User: The target is tetratricopeptide repeat protein 7A: MITRTGRLLVRTGRVHLGEKVLRDAVQAHSTSHEAWSGLGEALQSRGSSQAPDCFLTALELEASCPIRPFTIIPREL

The starting nanobody, numbered sequentially like the target, is: QVQLQESGGGLVQAGGSLRLSCAASGSISSISRHTWYRQAPGKQREWVATMTSLGILVYASSVEGRFTLSRDNAKNTVYLQMNSLKPEDTAVYYCNLYDDYGRYWGQGTQVTVSS

In silico complex, binder last:
Amino acid sequence: MITRTGRLLVRTGRVHLGEKVLRDAVQAHSTSHEAWSGLGEALQSRGSSQAPDCFLTALELEASCPIRPFTIIPREL
Amino acid sequence: QVQLQESGGGLVQAGGSLRLSCAASGSISSISRHTWYRQAPGKQREWVATMTSLGILVYASSVEGRFTLSRDNAKNTVYLQMNSLKPEDTAVYYCNLYDDYGRYWGQGTQVTVSS
């Protein structure tokens, strides 16, 4: 739920607020690959060098899950 | 350039403990990611645990509650404390560092857990 709100904020241009929401999401749900993916998107939109870390974390968590949704992977990691 | 040296592997009975060390030499960015992987013979390399650049620690479900990451910043060393070891934890354990300059691997350290 809070991950979707953060992603929407980023997509609609309120990147700093979306990032704050998504940082809170990964703190509360550190094993959620969606939360990490969302934070990666927020960081990527402002050019942060931490964005790849978040995407890699999302991929590792998703690969550990027996039932997982498709995750959109950004360009070559 | 960063170079990584793993140590602390060995032979241990099931239920025992080991602490792996990953010592880094050279300049490391303060925003870096430290990951442990493991590979058993004939299997694909498996993610074990990551210390993210945000300081959040994440673990594979197979090791959650048994393995703990920690860091000694003065020594540029990340540790993997492995408790309640099982024979299925037997593998070569690799340390990986990811930062702005690239991705670096250690040579690996063998962990063997006998039943």

Model: All structures and binding effects discussed here are computed by a model, not measured.

User: Is the V58→I + D100→N variant worth synthesizing if my goal is tighter binding?

Model: Probably not; predicted binding looks unchanged. In the binder's CDR2, V58 rests against target S30, W36 and T57, while the longer isoleucine meets W36 and L61, trading some contacts for another. In CDR3, D100 only grazes target S49, and asparagine finds no lasting partner. The starting design remains the template.

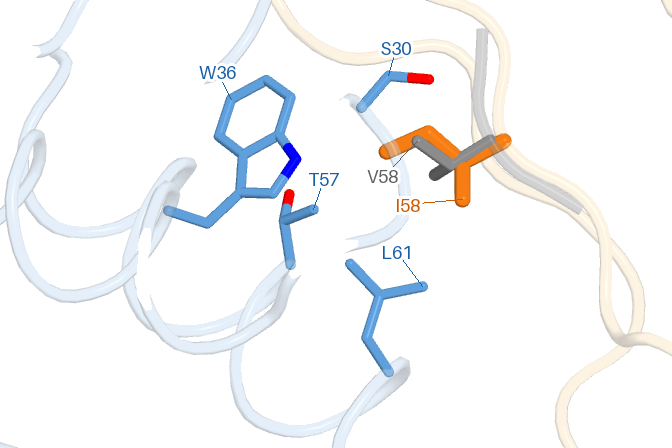
V58→I beside target S30, W36, T57 and L61, with the old side chain gray, the new one orange and target residues blue. These views use one predicted model apiece and draw its polar contacts as dashes; some don't hold up in repeat predictions, and the text doesn't count them.

User: Rate I31→L + V58→K: helps, hurts, or neutral?

Model: It hurts badly in the prediction, which finds no reliable binding pose. The template's I31, in CDR1, leans on target Q50. Leucine keeps its hydrophobic character, whereas lysine brings a charge to where V58 meets target W36. That makes lysine the likelier culprit, though neither swap is tested alone.

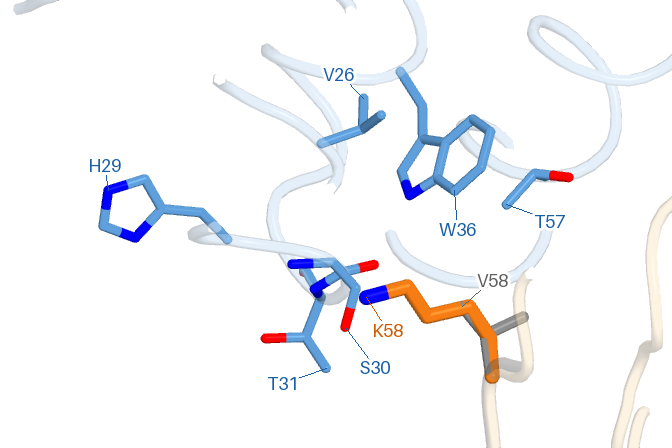
V58→K laid onto the template's pose, near target S30, W36 and T57.

User: Would T52→N + S53→K be a gain or a loss for binding?

Model: A predicted gain, and this becomes the template. In CDR2, N52 keeps threonine's contact with target W36 and adds a hydrogen bond to T57, plausibly through its longer reach. K53 gives up serine's side-chain hydrogen bonds to target Q50 and D53, but keeps the backbone bond to D53 and lies against that residue. Its charge may suit this acidic neighbor, although no salt bridge appears.

Other contacts rearrange too: binder S61 gains a backbone hydrogen bond to target S64, V58 exchanges target S30 for L61, and binder Y37 loses its bond to E60. The credit belongs to the pair.

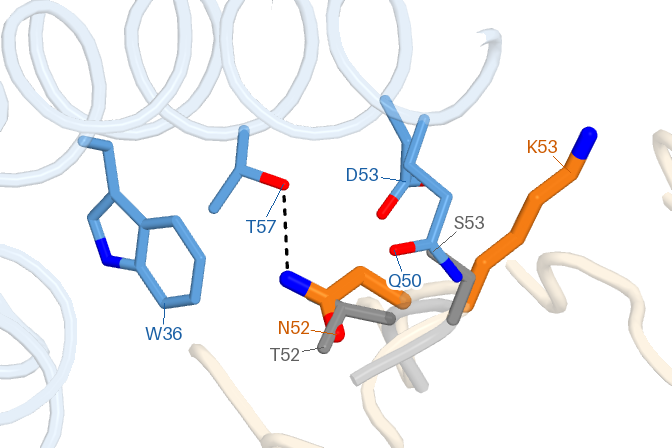
T52→N + S53→K with target W36, Q50, D53 and T57.

User: Is the effect of I56→P + Y59→W on affinity positive, negative, or null?

Model: Strongly negative, as modelled, with no convincing pose. Binder I56 sits against target W36, while Y59 only brushes target L61. Proline may distort the CDR2 backbone, and tryptophan may be too bulky for its surroundings. The template stays.

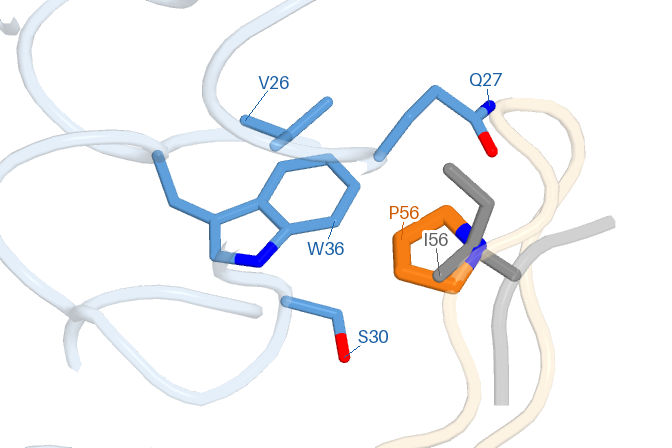
I56→P laid onto the template's pose, near target V26, Q27, S30 and W36.

User: Does T50→N + L54→H cost us anything in binding?

Model: Yes, a great deal of predicted binding is lost, and the complex no longer settles. In CDR2, T50 hydrogen-bonds to target E60 and nestles against it, while L54 contacts target W36. Asparagine may lack the geometry for that bond, and histidine makes a hydrophobic contact more polar. Either could be responsible.

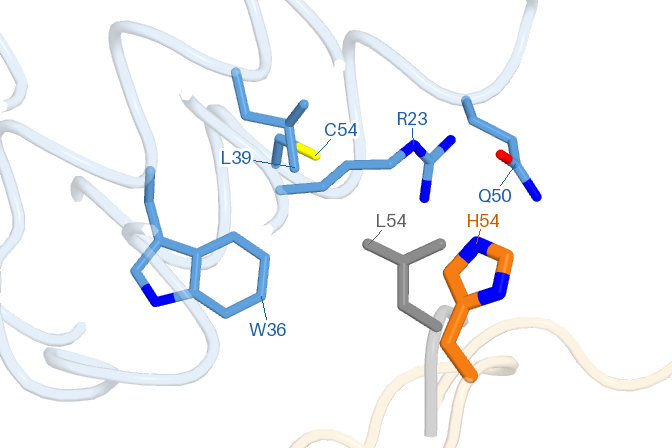
L54→H laid onto the template's pose, near target W36, L39, Q50 and C54.

User: Would R33→H + L54→Y be worth making for tighter binding?

Model: No, it is expected to bind far worse, with no dependable pose. R33, in the binder's CDR1, forms salt bridges with target D53 and E60, hydrogen-bonds to T57 and the D53 backbone, and touches L56. Histidine is shorter and mostly uncharged, so it probably cannot span both acids. That could mask whatever tyrosine does beside target W36.

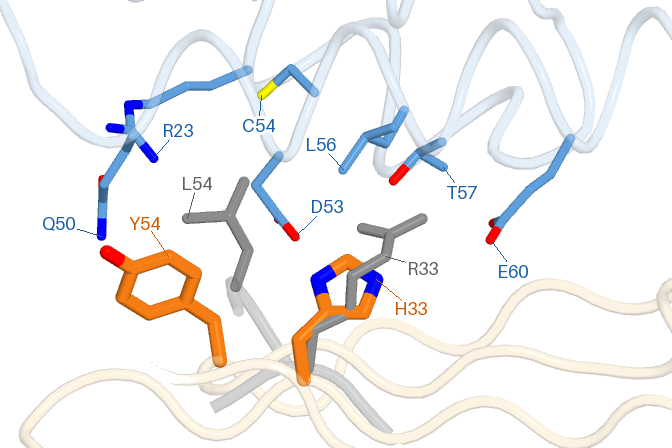
R33→H + L54→Y laid onto the template's pose, near target D53, C54, T57 and E60.

User: Does T35→D + Y59→D help, hurt, or make no difference?

Model: It hurts severely in the model, leaving no credible pose. Binder T35 in CDR1 and Y59 in CDR2 hardly reach target E60 and L61, respectively, so lost contacts don't explain it. Added negative charge might repel E60, or the swaps might disturb the nanobody's own fold.

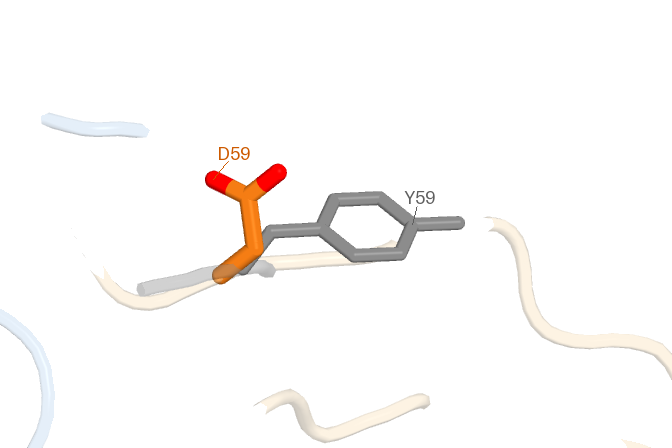
Y59→D laid onto the template's pose, with no target residue close enough to draw.

User: Is R33→P + Y59→F a gain or a loss?

Model: A large predicted loss, without a trustworthy pose. Phenylalanine merely removes a hydroxyl from binder Y59, at the fringe of the interface. Proline removes the charge and hydrogen-bond donors that R33 offers target D53, T57 and E60, so it is the more plausible cause.

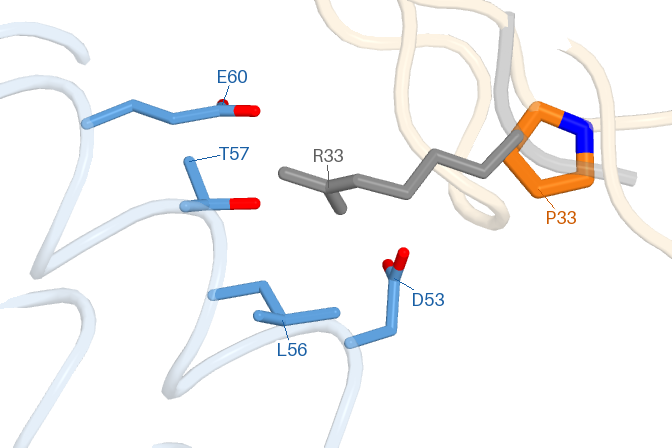
R33→P laid onto the template's pose, near target D53, L56, T57 and E60.

User: Is the effect of T50→V + Y98→K positive, negative, or null?

Model: The computed effect is sharply negative, and no clear pose emerges. Valine resembles binder T50 in shape but lacks the hydroxyl that bonds to target E60. In CDR3, lysine replaces the ring that Y98 lays against target L56 with a flexible, charged chain. Both changes could matter.

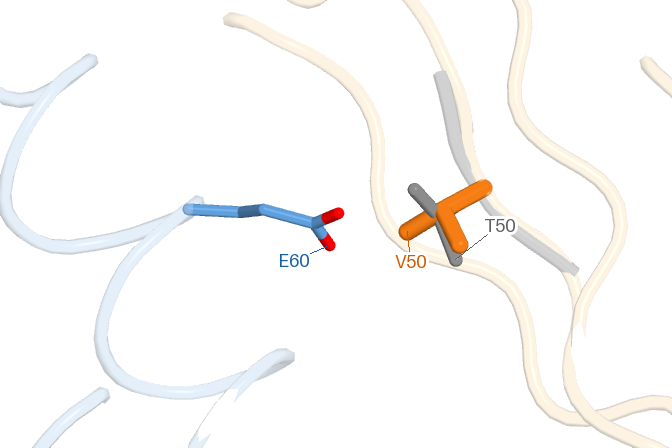
T50→V laid onto the template's pose, beside target E60.

User: Does R33→F + N52→T cost us any binding?

Model: Yes, the predicted cost is heavy, and the model cannot place the binder reliably. Threonine likely forfeits N52's hydrogen bond to target T57, but the starting design manages with it. Suspicion therefore falls on phenylalanine, which cannot pair with target D53 and E60 as arginine does.

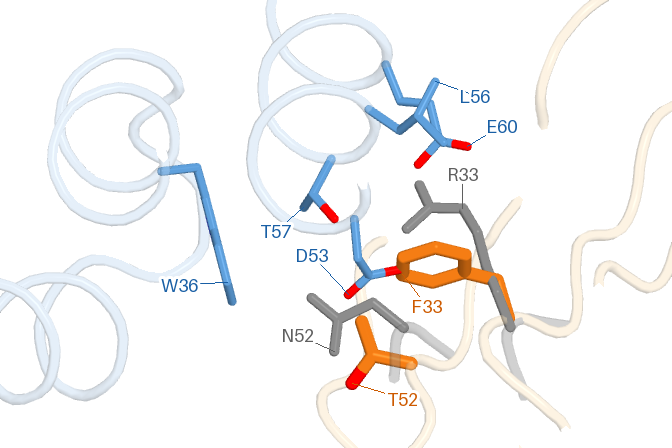
R33→F + N52→T laid onto the template's pose, near target W36, D53, T57 and E60.

User: If I want tighter binding, should I synthesize L54→E + I56→Y?

Model: No, it is predicted to bind much more weakly, with no well-defined pose. Binder L54 and I56 both rest on target W36. Glutamate puts a charge by that hydrophobic ring, and tyrosine adds bulk and a hydroxyl. Their effects can't be separated, and the template is unchanged.

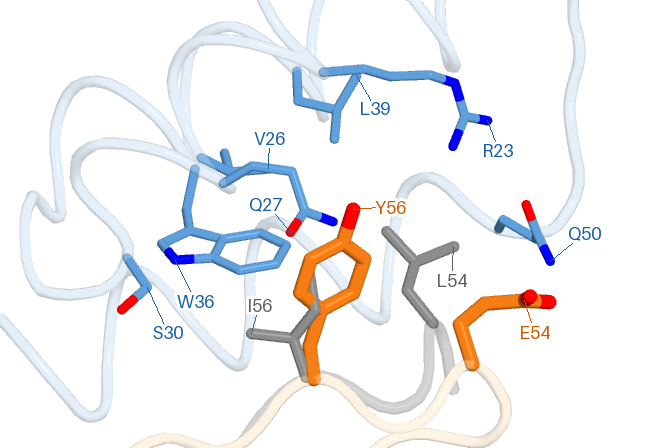
L54→E + I56→Y laid onto the template's pose, near target R23, V26, W36 and L39.

User: How would you rate L54→F + V58→I?

Model: It helps predicted binding and is the new template. Where leucine reaches only target W36, F54 contacts W36, L39, Q50 and C54, suggesting that its ring fills a largely hydrophobic hollow. I58 keeps valine's contacts with target T57 and L61, while binder W47 loses touch with L61. The new packing points to F54 as the main contributor, though it isn't tested alone.

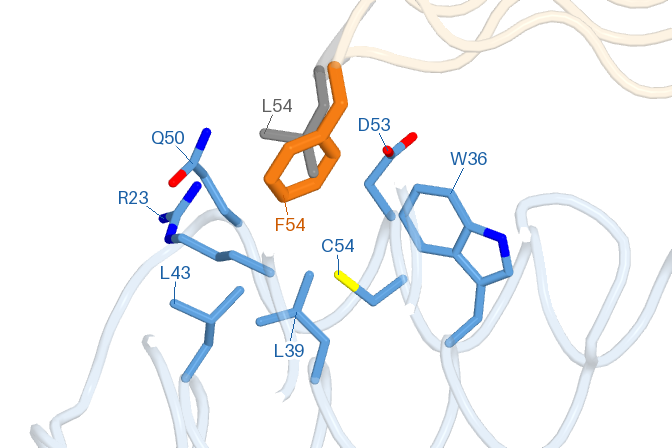
L54→F among target W36, L39, L43, Q50 and C54.

User: Would N52→T + F54→D gain or lose binding?

Model: It loses a lot in the prediction, and the pose shifts. Binder D54 forms a salt bridge with target R23, but the ring's packing on W36, L39, Q50 and C54 is gone. T52 touches target W36 instead of bonding to T57, and binder S61 loses its backbone bond to target S64. One new charge pair apparently cannot repay all that, so the template stays.

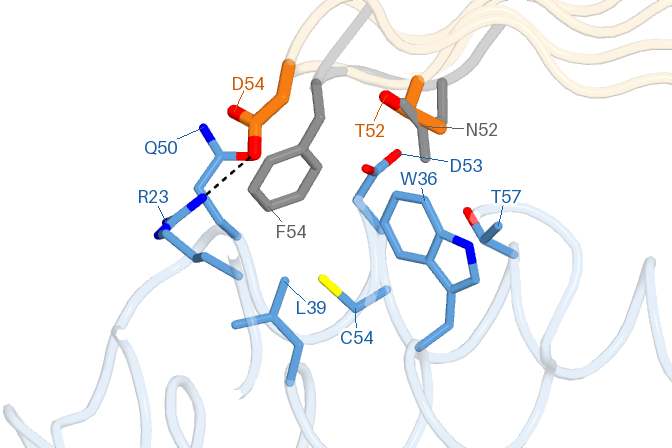
N52→T + F54→D with target R23, W36, L39 and T57.

User: Is I56→F + D100→A positive, negative, or null for affinity?

Model: Positive, as computed, so both swaps enter the template. Binder I56 touches only target W36, whereas F56 spreads across V26, Q27, S30 and W36. Position 100 has no persistent target contact before or after. The broad ring is thus the likelier source of the gain, although removing a negative charge could also contribute.

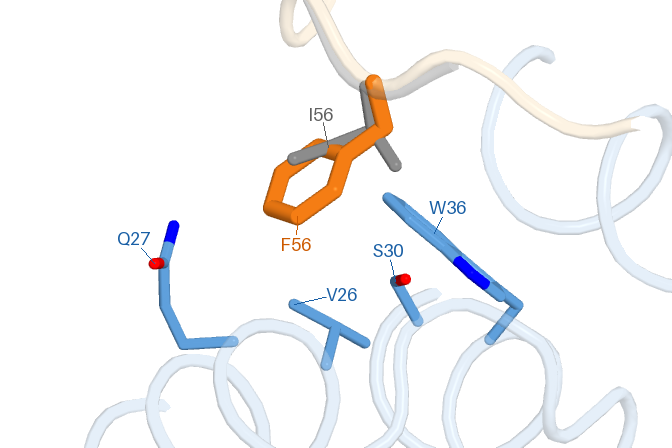
I56→F with target V26, Q27, S30 and W36.

User: Does F56→L + I58→L cost us anything?

Model: Yes, predicted binding drops steeply, and no firm pose remains. Leucine probably covers less of target V26, Q27, S30 and W36 than F56, and its branching may fit T57 and L61 less well than I58's. Earlier templates manage without a ring at binder position 56, so the contacts don't fully explain so large a drop.

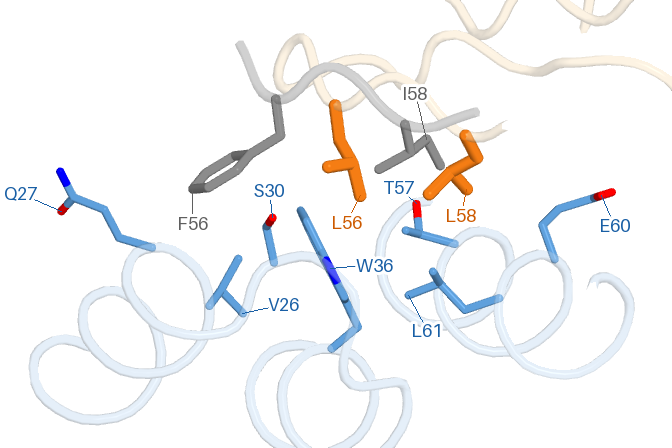
F56→L + I58→L laid onto the template's pose, near target V26, W36, T57 and L61.

User: Is F54→L + I58→V worth synthesizing for tighter binding?

Model: No, it is predicted to bind worse. Binder F54 contacts target W36, L39, Q50, D53 and C54, and leucine retains only W36. Valine keeps both of isoleucine's partners, target T57 and L61. This supports the inference that the ring at 54 matters more than the extra carbon at 58. The template stands.

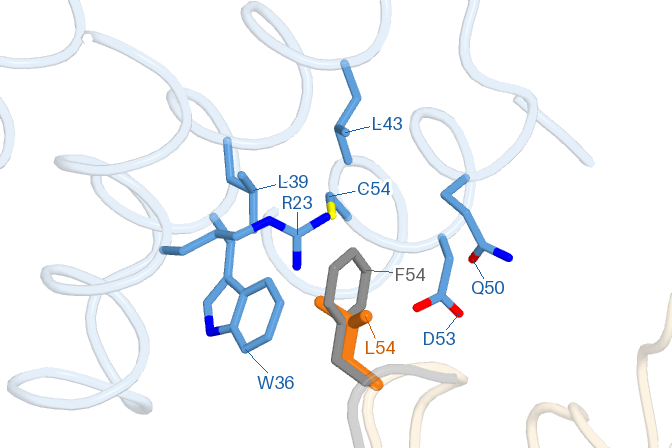
F54→L among target W36, L39, Q50, D53 and C54.

User: Which design is best overall?

Model: The template carrying T52→N + S53→K + L54→F + I56→F + V58→I + D100→A, which is predicted to bind far better than the start, with a confidently modelled interface: QVQLQESGGGLVQAGGSLRLSCAASGSISSISRHTWYRQAPGKQREWVATMNKFGFLIYASSVEGRFTLSRDNAKNTVYLQMNSLKPEDTAVYYCNLYDAYGRYWGQGTQVTVSS

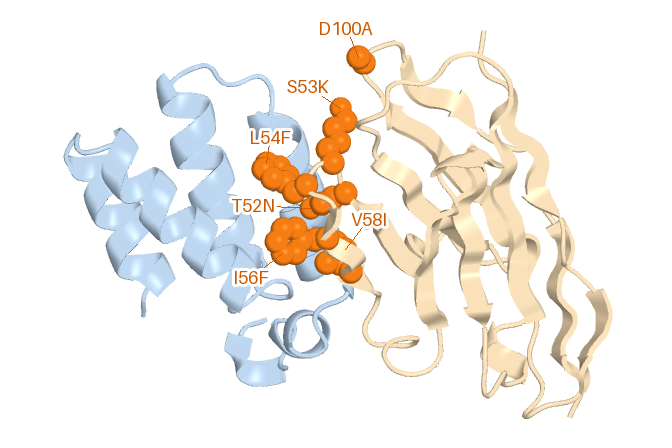
The final complex, with the target pale blue, the binder pale orange and the changed side chains as orange spheres.

User: What does this target want from a binder?

Model: The predictions favor hydrophobic packing around target W36, next to a polar network along D53, T57 and E60. For the packing, they favor phenylalanine at binder positions 54 and 56, on either side of W36, and isoleucine or valine at 58 against target T57 and L61. Binder W47 on target E60 and S64, and Y98 on target L56, add further coverage.

For the polar network, they favor binder R33 bridging target D53 and E60, the T50 hydroxyl bonding to E60, N52 bonding to T57, and K53 lying against D53. Binder S61 adds hydrogen bonds to target S64.

They argue against replacing binder R33 or T50, putting acids at 54, lysine at 58 or proline at 56, and shrinking either phenylalanine. Every variant altering Y59 also fares badly. These swaps all come in pairs, so each warning about a single position remains an inference.